Scientist: The target is the NADP-dependent 3-hydroxy acid dehydrogenase YdfG from unclassified Muribaculaceae.

Target sequence: MNILIIGATSGIGHCLWKYYVAKDHNVIVTGRRKELLENMAKNFPEHTHAILCDISHTKLLDNALASIIHKYGQIDLAIVCAGIGELNPNLDVETELSTLSVNVMGWANAVASIYRVFERQKSGHLVTVTSVQPSAIAY

Starting nanobody, numbered sequentially: QVQLQESGGGLVQAGGSLRLSCAASGNTISGWWVGWYRQAPGKEREFVAGIIDSSTDYADSVKGRFTISRDNAKNTVYLQMNSLKPEDTAVYYCAAFELRSLEFYWGQGTQVTVSS

In silico complex, binder last:
Amino acid sequence: MNILIIGATSGIGHCLWKYYVAKDHNVIVTGRRKELLENMAKNFPEHTHAILCDISHTKLLDNALASIIHKYGQIDLAIVCAGIGELNPNLDVETELSTLSVNVMGWANAVASIYRVFERQKSGHLVTVTSVQPSAIAY
Amino acid sequence: QVQLQESGGGLVQAGGSLRLSCAASGNTISGWWVGWYRQAPGKEREFVAGIIDSSTDYADSVKGRFTISRDNAKNTVYLQMNSLKPEDTAVYYCAAFELRSLEFYWGQGTQVTVSS
């Protein structure tokens, strides 16, 4: 599988990265912390694909997702491990960008961009791990 | 189906210790990701500690003071909390994530109160 993990440098995301690379899945990890991402890719070079990306910038994230699709064909699973304290865990991703505060824009951009990828693929699982309740959206 | 039951919460003085337990029923959680979250009044629920197999992670605010551990024979995960501070006062929730089904489960929470 090709698995995208946002927020993979700590917490559940870091644990899941180690788990999926040990099972020979391709794991794409994104973030702003270059040294942490490079160290993760160094530890499991065949199955870890680090992308330096600020997910709050929609164009940078869309370009990163496009490069993943070009290289791997598709994304099968996306896990978003960013906390958003006051968000409803049952998001309508088609409309949520207009209702979210600037402080949560990165999470909203990631969910919306990934949902559009899965909508085009007609496949994939999106899992969000939030401070309230994790949710899964399958297309 | 899995049900998670937290226990071991209570009132403790600053500098004291507590051990929380998260007992699972309905299925084994061996090989699952299991974590602890906490929510103080008026604040967001935040990550505290997590474990999958023998790999552990901690929030910076609890590193060196809290230890997460797993007893697969008892189908139970523990949080050992040492050097407790008033800022650790919260409801503590157990969470478990089954990687194959992508199912996520929450416990009902246990209150921890640290008096100064």
């Amino acid at each position: 599988m090709n698995i995208l993990i946002i927020g993979a440098t700590s917490g559940i995301g870091h644990c899941l990265w180690k788990y999926y690379v040990a099972k020979d899945h391709n794991v794409i990890v994104t973030g702003r912390r270059k040294e942490l991402l490079e160290n993760m890719a160094k530890n499991f070079p065949e199955h870890t694909h680090a992308i330096l990306c600020d997910i709050s910038h929609t164009k940078l994230l869309d370009n990163a997702l496009a490069s993943i699709i070009h290289k791997y064909g598709q994304i099968d699973l996306a896990i978003v491990c960013a906390g958003i304290g006051e968000l409803n865990p049952n998001l309508d991703v088609e409309t949520e960008l207009s209702t979210l505060s600037v402080n949560v824009m990165g999470w909203a951009n990631a969910v919306a961009s990934i949902y559009r990828v899965f909508e085009r693929q007609k496949s994939g699982h999106l899992v969000t791990v939030t401070s309230v309740q994790p949710s899964a959206i399958a297309y | 189906q899995v049900q998670l039951q937290e226990s071991g919460g209570g009132l403790v003085q600053a500098g004291g210790s507590l051990r929380l337990s998260c007992a699972a029923s309905g299925n084994t959680i061996s090989g699952w990701w299991v974590g602890w979250y906490r929510q103080a009044p008026g604040k967001e629920r935040e990550f505290v500690a997590g474990i999958i197999d023998s790999s552990t992670d901690y929030a910076d605010s609890v590193k060196g003071r809290f230890t997460i551990s797993r007893d697969n024979a008892k189908n139970t995960v523990y949080l050992q909390m040492n050097s407790l501070k008033p800022e650790d006062t919260a409801v503590y929730y157990c969470a478990a994530f089954e990687l194959r089904s992508l199912e996520f489960y929450w416990g009902q929470g246990t209150q921890v109160t640290v008096s100064s």

Colleague: All structures and binding effects here are computed estimates, untested by experiment.

Scientist: With W33Y in the nanobody's CDR1, is binding tightened or loosened?

Colleague: Loosened, by the look of the prediction. Trp33 rests against the target's Ile12 and Cys15. Tyrosine's hydroxyl may suit that nonpolar patch poorly, but the variant can't be placed reliably.

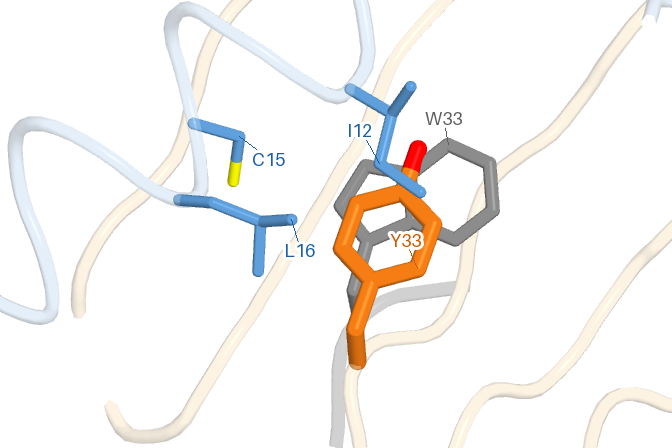
W33Y beside target Ile12, Cys15 and Leu16, with the old side chain gray, the new one orange and target residues blue. Only one of the repeated predictions is pictured each time, with dashes for its possible hydrogen bonds; the description keeps to bonds found in a majority of the models.

Scientist: Should I expect S55W, in CDR2, to boost binding?

Colleague: No, expect a decline. Ser55 only grazes the target's Lys18. Tryptophan's double ring may be too bulky there, though its position is uncertain.

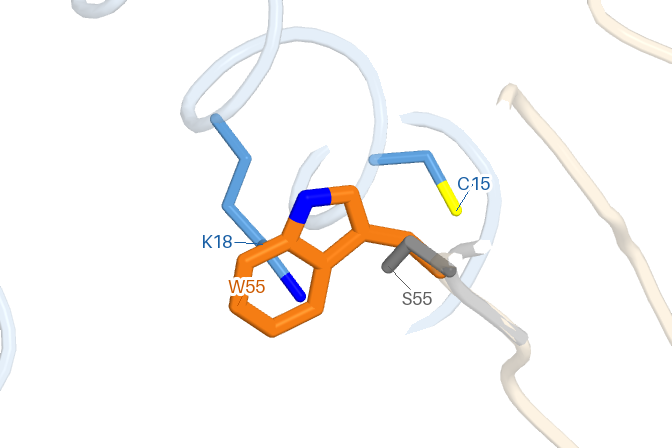
S55W laid onto the earlier pose, near target Cys15 and Lys18.

Scientist: Could you estimate whether I52L, D57E, L99I and L102I together strengthen, weaken or preserve binding?

Colleague: They weaken it greatly, by this estimate. In CDR2, Ile52 meets target Tyr19 and Asp57 hydrogen-bonds to target His14. In CDR3, Leu99 lies against the target's Tyr19 and Tyr20, and Leu102 against its Leu77, His125 and Val127. Even conservative swaps alter shape, but no single culprit can be identified.

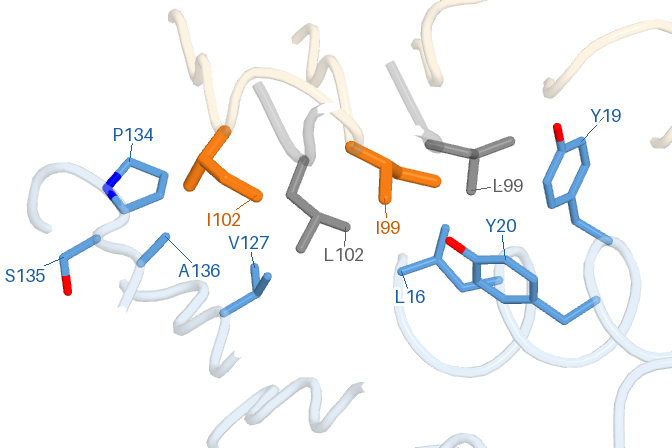
L102I and L99I with target residues including Tyr19, Tyr20 and Val127.

Scientist: Is binding preserved with D57E, F97L, L102I and F104P?

Colleague: No, it's predicted to fall sharply. CDR3's Phe97 covers the target's Ile12, Leu16 and Val127, and Phe104 its Ile12 and Pro134. Removing both rings could cost nonpolar contact, though the unsettled model can't separate the four changes.

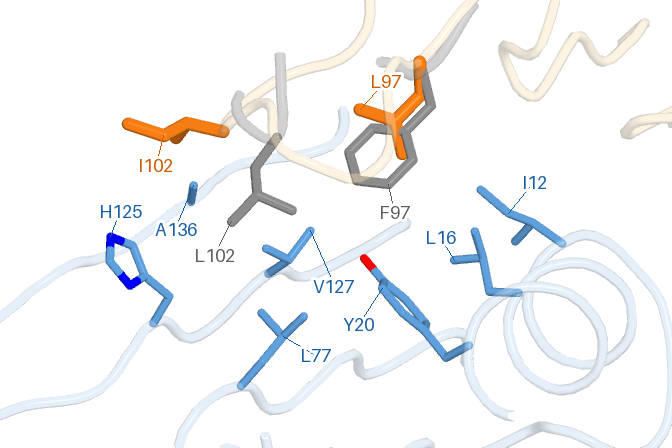
L102I and F97L laid onto the earlier pose, near target Ile12, Leu16, Leu77 and Val127.

Scientist: Does D57Y represent an improvement?

Colleague: No, a large predicted regression. Asp57 touches target Cys15 besides bonding to His14. Tyrosine replaces its compact negative charge with a big neutral ring, and no dependable arrangement emerges.

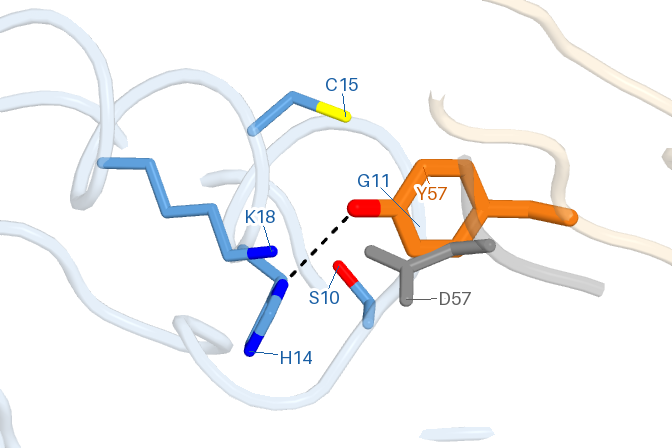
D57Y near target His14, Cys15 and Lys18.

Scientist: Would D57H strengthen the nanobody's grip?

Colleague: No, the modelled grip weakens, though less than with tyrosine. Histidine can hydrogen-bond but lacks the negative charge, which may matter near the target's His14 and Lys18. Its own contacts are unresolved.

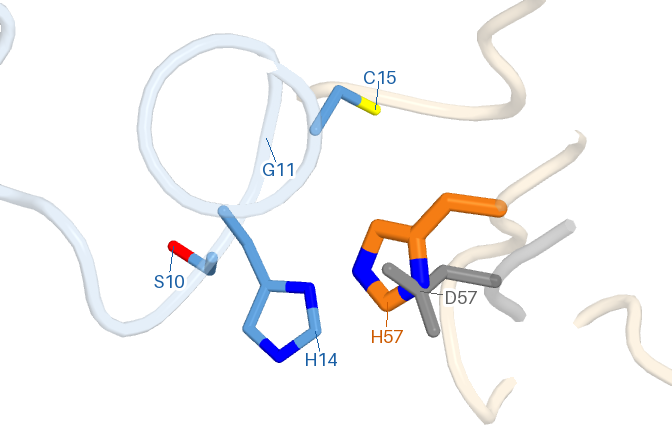
D57H near target Gly11, His14 and Cys15.

Scientist: With F104V, is binding tightened or loosened?

Colleague: Loosened, the prediction suggests. Valine is probably too short to span the target's Ile12 and Pro134 as phenylalanine does, although its placement is unclear.

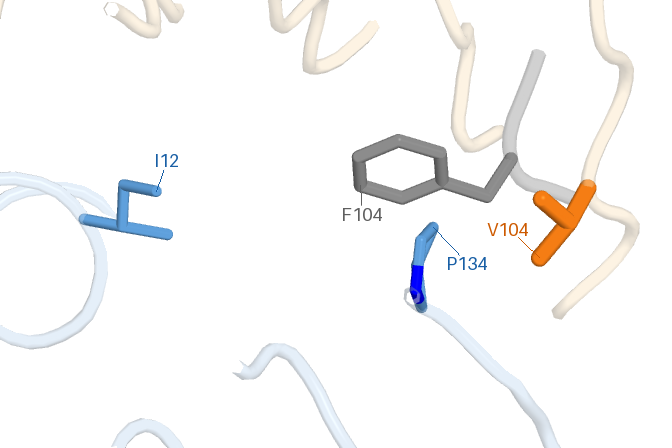
F104V with target Ile12 and Pro134.

Scientist: Should I expect a boost from I52L, L99S, L102P and F104W?

Colleague: No, expect a steep decline. All four positions make nonpolar contacts. Serine offers the target's tyrosines little surface, proline constrains the loop and tryptophan needs more room. Any could contribute, and there's no trustworthy complex to consult.

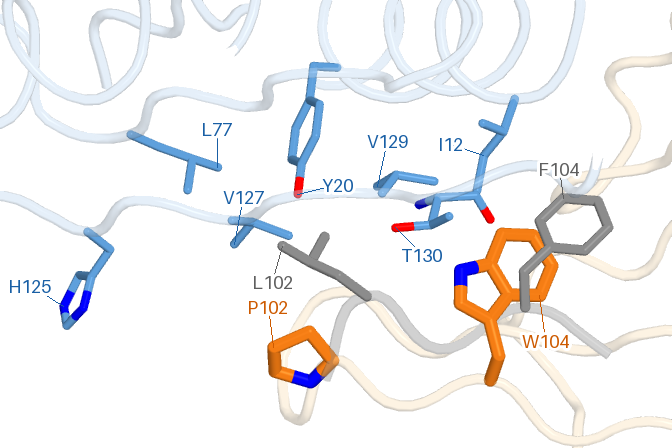
F104W and L102P with target residues including Ile12, Leu77, Val127 and Val129.

Scientist: What's your best estimate for D57G: stronger, weaker or preserved binding?

Colleague: Much weaker, by this estimate. Glycine has no side chain to bond with target His14, and it makes the backbone more flexible. The fit is uncertain, but bulk alone seems not to explain the losses here.

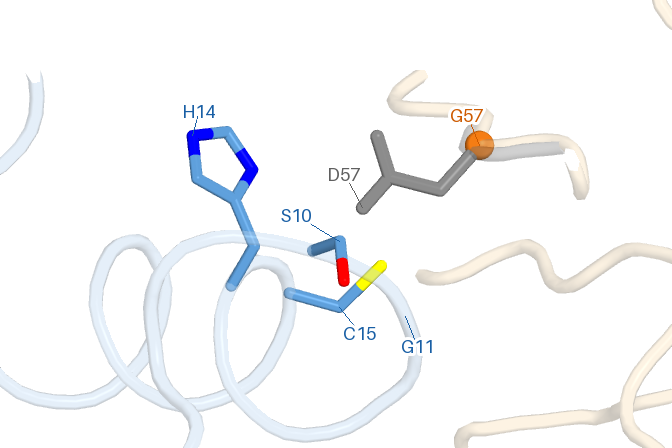
D57G laid onto the earlier pose, near target His14 and Cys15.

Scientist: Is binding preserved with S55R, D57S, L99P and L102R?

Colleague: No, it's heavily reduced in the prediction. The acid at 57 disappears, one arginine arrives near target Lys18, and the leucines give way to proline and another arginine. Repulsion and lost packing are plausible, but can't be confirmed or told apart.

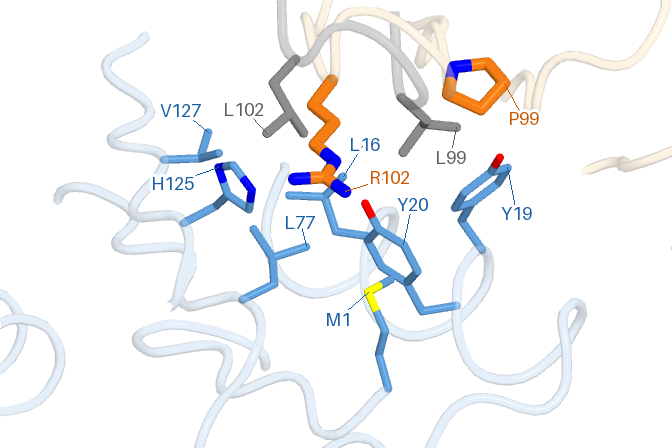
L102R and L99P with target residues including Tyr19, Tyr20, Leu77 and Val127.

Scientist: Do W33F, S55T, L99Y and F104V add up to an improvement?

Colleague: No, a predicted regression, without a credible binding arrangement. F104V already loses ground alone, presumably by covering less of target Ile12 and Pro134, so this says little about the other three. The starting sequence remains the working design.

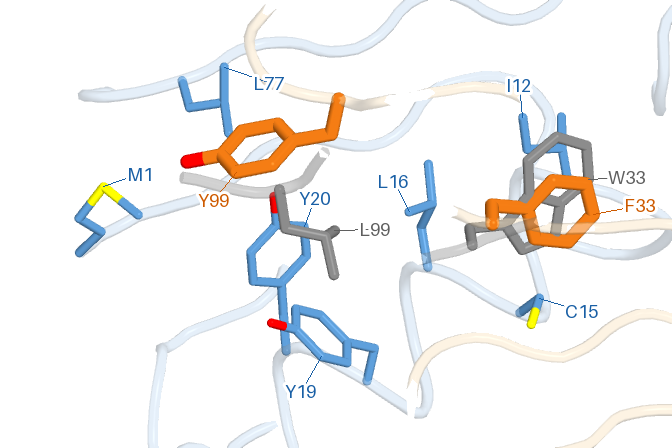
W33F and L99Y with target residues including Ile12, Cys15, Tyr19 and Tyr20.

Scientist: Would S55F strengthen the grip?

Colleague: Yes, it strengthens predicted binding and enters the working design. Where serine just brushed target Lys18, phenylalanine lies against Lys18, Tyr19 and Ala22. The nanobody's Asp57 also gains a hydrogen bond to the backbone of target Cys15. Given tryptophan's result, a single ring seems to fit this helical surface better than a double one.

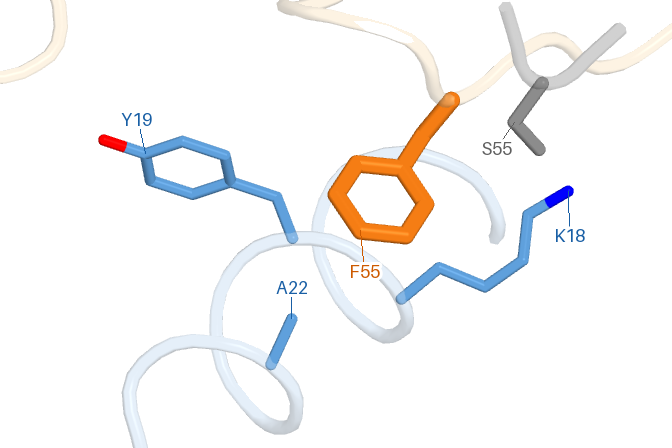
S55F with target Lys18, Tyr19 and Ala22.

Scientist: With D57E alone on that design, is binding tightened or loosened?

Colleague: Tightened, by the look of the model, so we keep it. Like Asp57 in the working design, Glu57 forms a salt bridge with target Lys18 and touches His14 and Cys15. It adds contact with Gly11 but gives up the hydrogen bonds to His14 and Cys15, while the nanobody's Phe97 loses target Ile12.

That trade doesn't fully explain the gain, though keeping the charge with a longer reach may help. The earlier failures containing D57E had other changes and lacked Phe55.

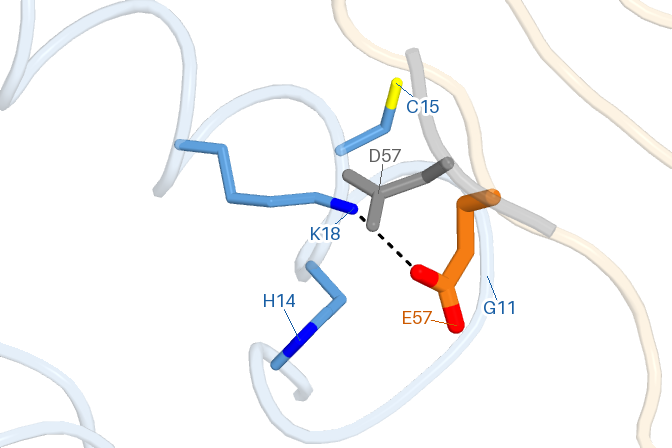
D57E with target Gly11, His14, Cys15 and Lys18.

Scientist: Should I expect F104V to boost binding in this background?

Colleague: No, expect a marked decline. Phe104 now contacts target Val129 and Pro134, and valine keeps only Pro134. The nanobody's Trp33 and Phe97 both lose target Leu16, and Trp33 loses Cys15 too. Glu57 gains a hydrogen bond to target His14, and Leu102 reaches target Ala136, apparently without compensating. The ring may steady the surrounding interface.

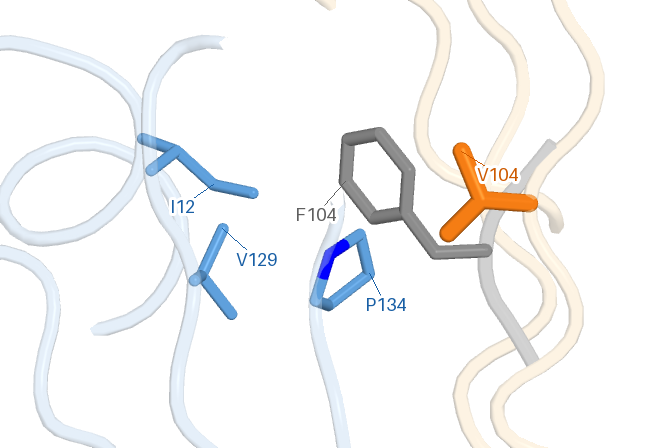
F104V with target Ile12, Val129 and Pro134.

Scientist: By your estimate, does F104R strengthen, weaken or preserve binding?

Colleague: Weakens it severely, by this estimate. Arginine has length, but would bring a charge to the target's nonpolar Val129 and Pro134. That's an inference, since the variant has no well-defined position.

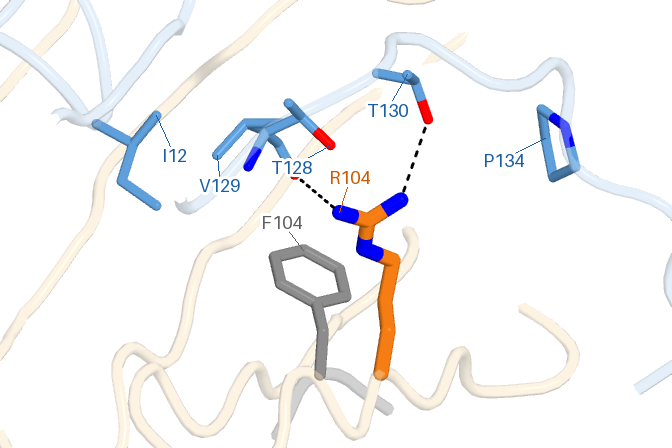
F104R near target Ile12, Val129 and Pro134.

Scientist: Is binding preserved with W33F, I52V, L99M and L102Y?

Colleague: Preserved and improved in the prediction, so all four stay. Phe33 keeps target Ile12 and Cys15 but lets go of Leu16. Met99 picks up Leu16 while holding Tyr19 and Tyr20, perhaps helped by its flexible chain. Val52 retains target Tyr19, and Tyr102 retains Leu77, His125 and Val127. The nanobody's Phe104 also regains target Ile12. The packing seems to be redistributed favorably, but no single change can take the credit.

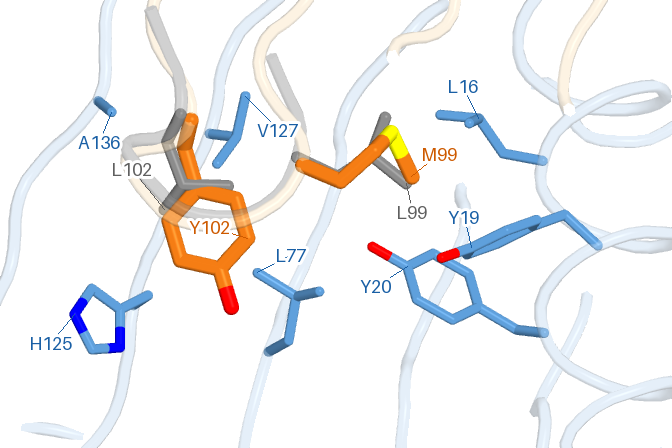
L102Y and L99M with target residues including Leu16, Tyr19, Tyr20, Leu77, His125 and Val127.

Scientist: Which design is best overall?

Colleague: That one, carrying W33F, I52V, S55F, D57E, L99M and L102Y. It's predicted to bind far better than the start, with moderate confidence in the interface.

Final sequence: QVQLQESGGGLVQAGGSLRLSCAASGNTISGWFVGWYRQAPGKEREFVAGIVDSFTEYADSVKGRFTISRDNAKNTVYLQMNSLKPEDTAVYYCAAFEMRSYEFYWGQGTQVTVSS

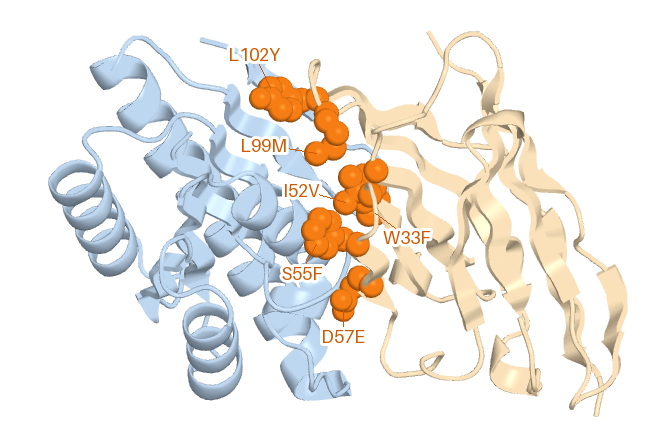
The final complex, with the target pale blue, the nanobody pale orange and changed side chains as orange spheres.

Scientist: What does this target want from a binder?

Colleague: The predictions favor broad nonpolar coverage with a well-placed acid. Along the target's helix from Ile12 to Lys23, that means phenylalanine at nanobody position 55 and glutamate at 57, pairing with target Lys18. Phe33, Val52 and Met99 work as part of a set, and the unchanged Asp53 forms a salt bridge with target Lys23.

The nanobody's Phe97, Tyr102 and Phe104 cover the neighboring surface around target Leu77, Val127, Val129 and Pro134. Its framework residues Arg45, Phe47 and Trp106 add contacts that no step tests.

The predictions argue against removing the acid at 57, shrinking or charging Phe104, and placing tryptophan at 55 or tyrosine at 33. Prolines in CDR3 also look risky, though they appear only alongside other changes.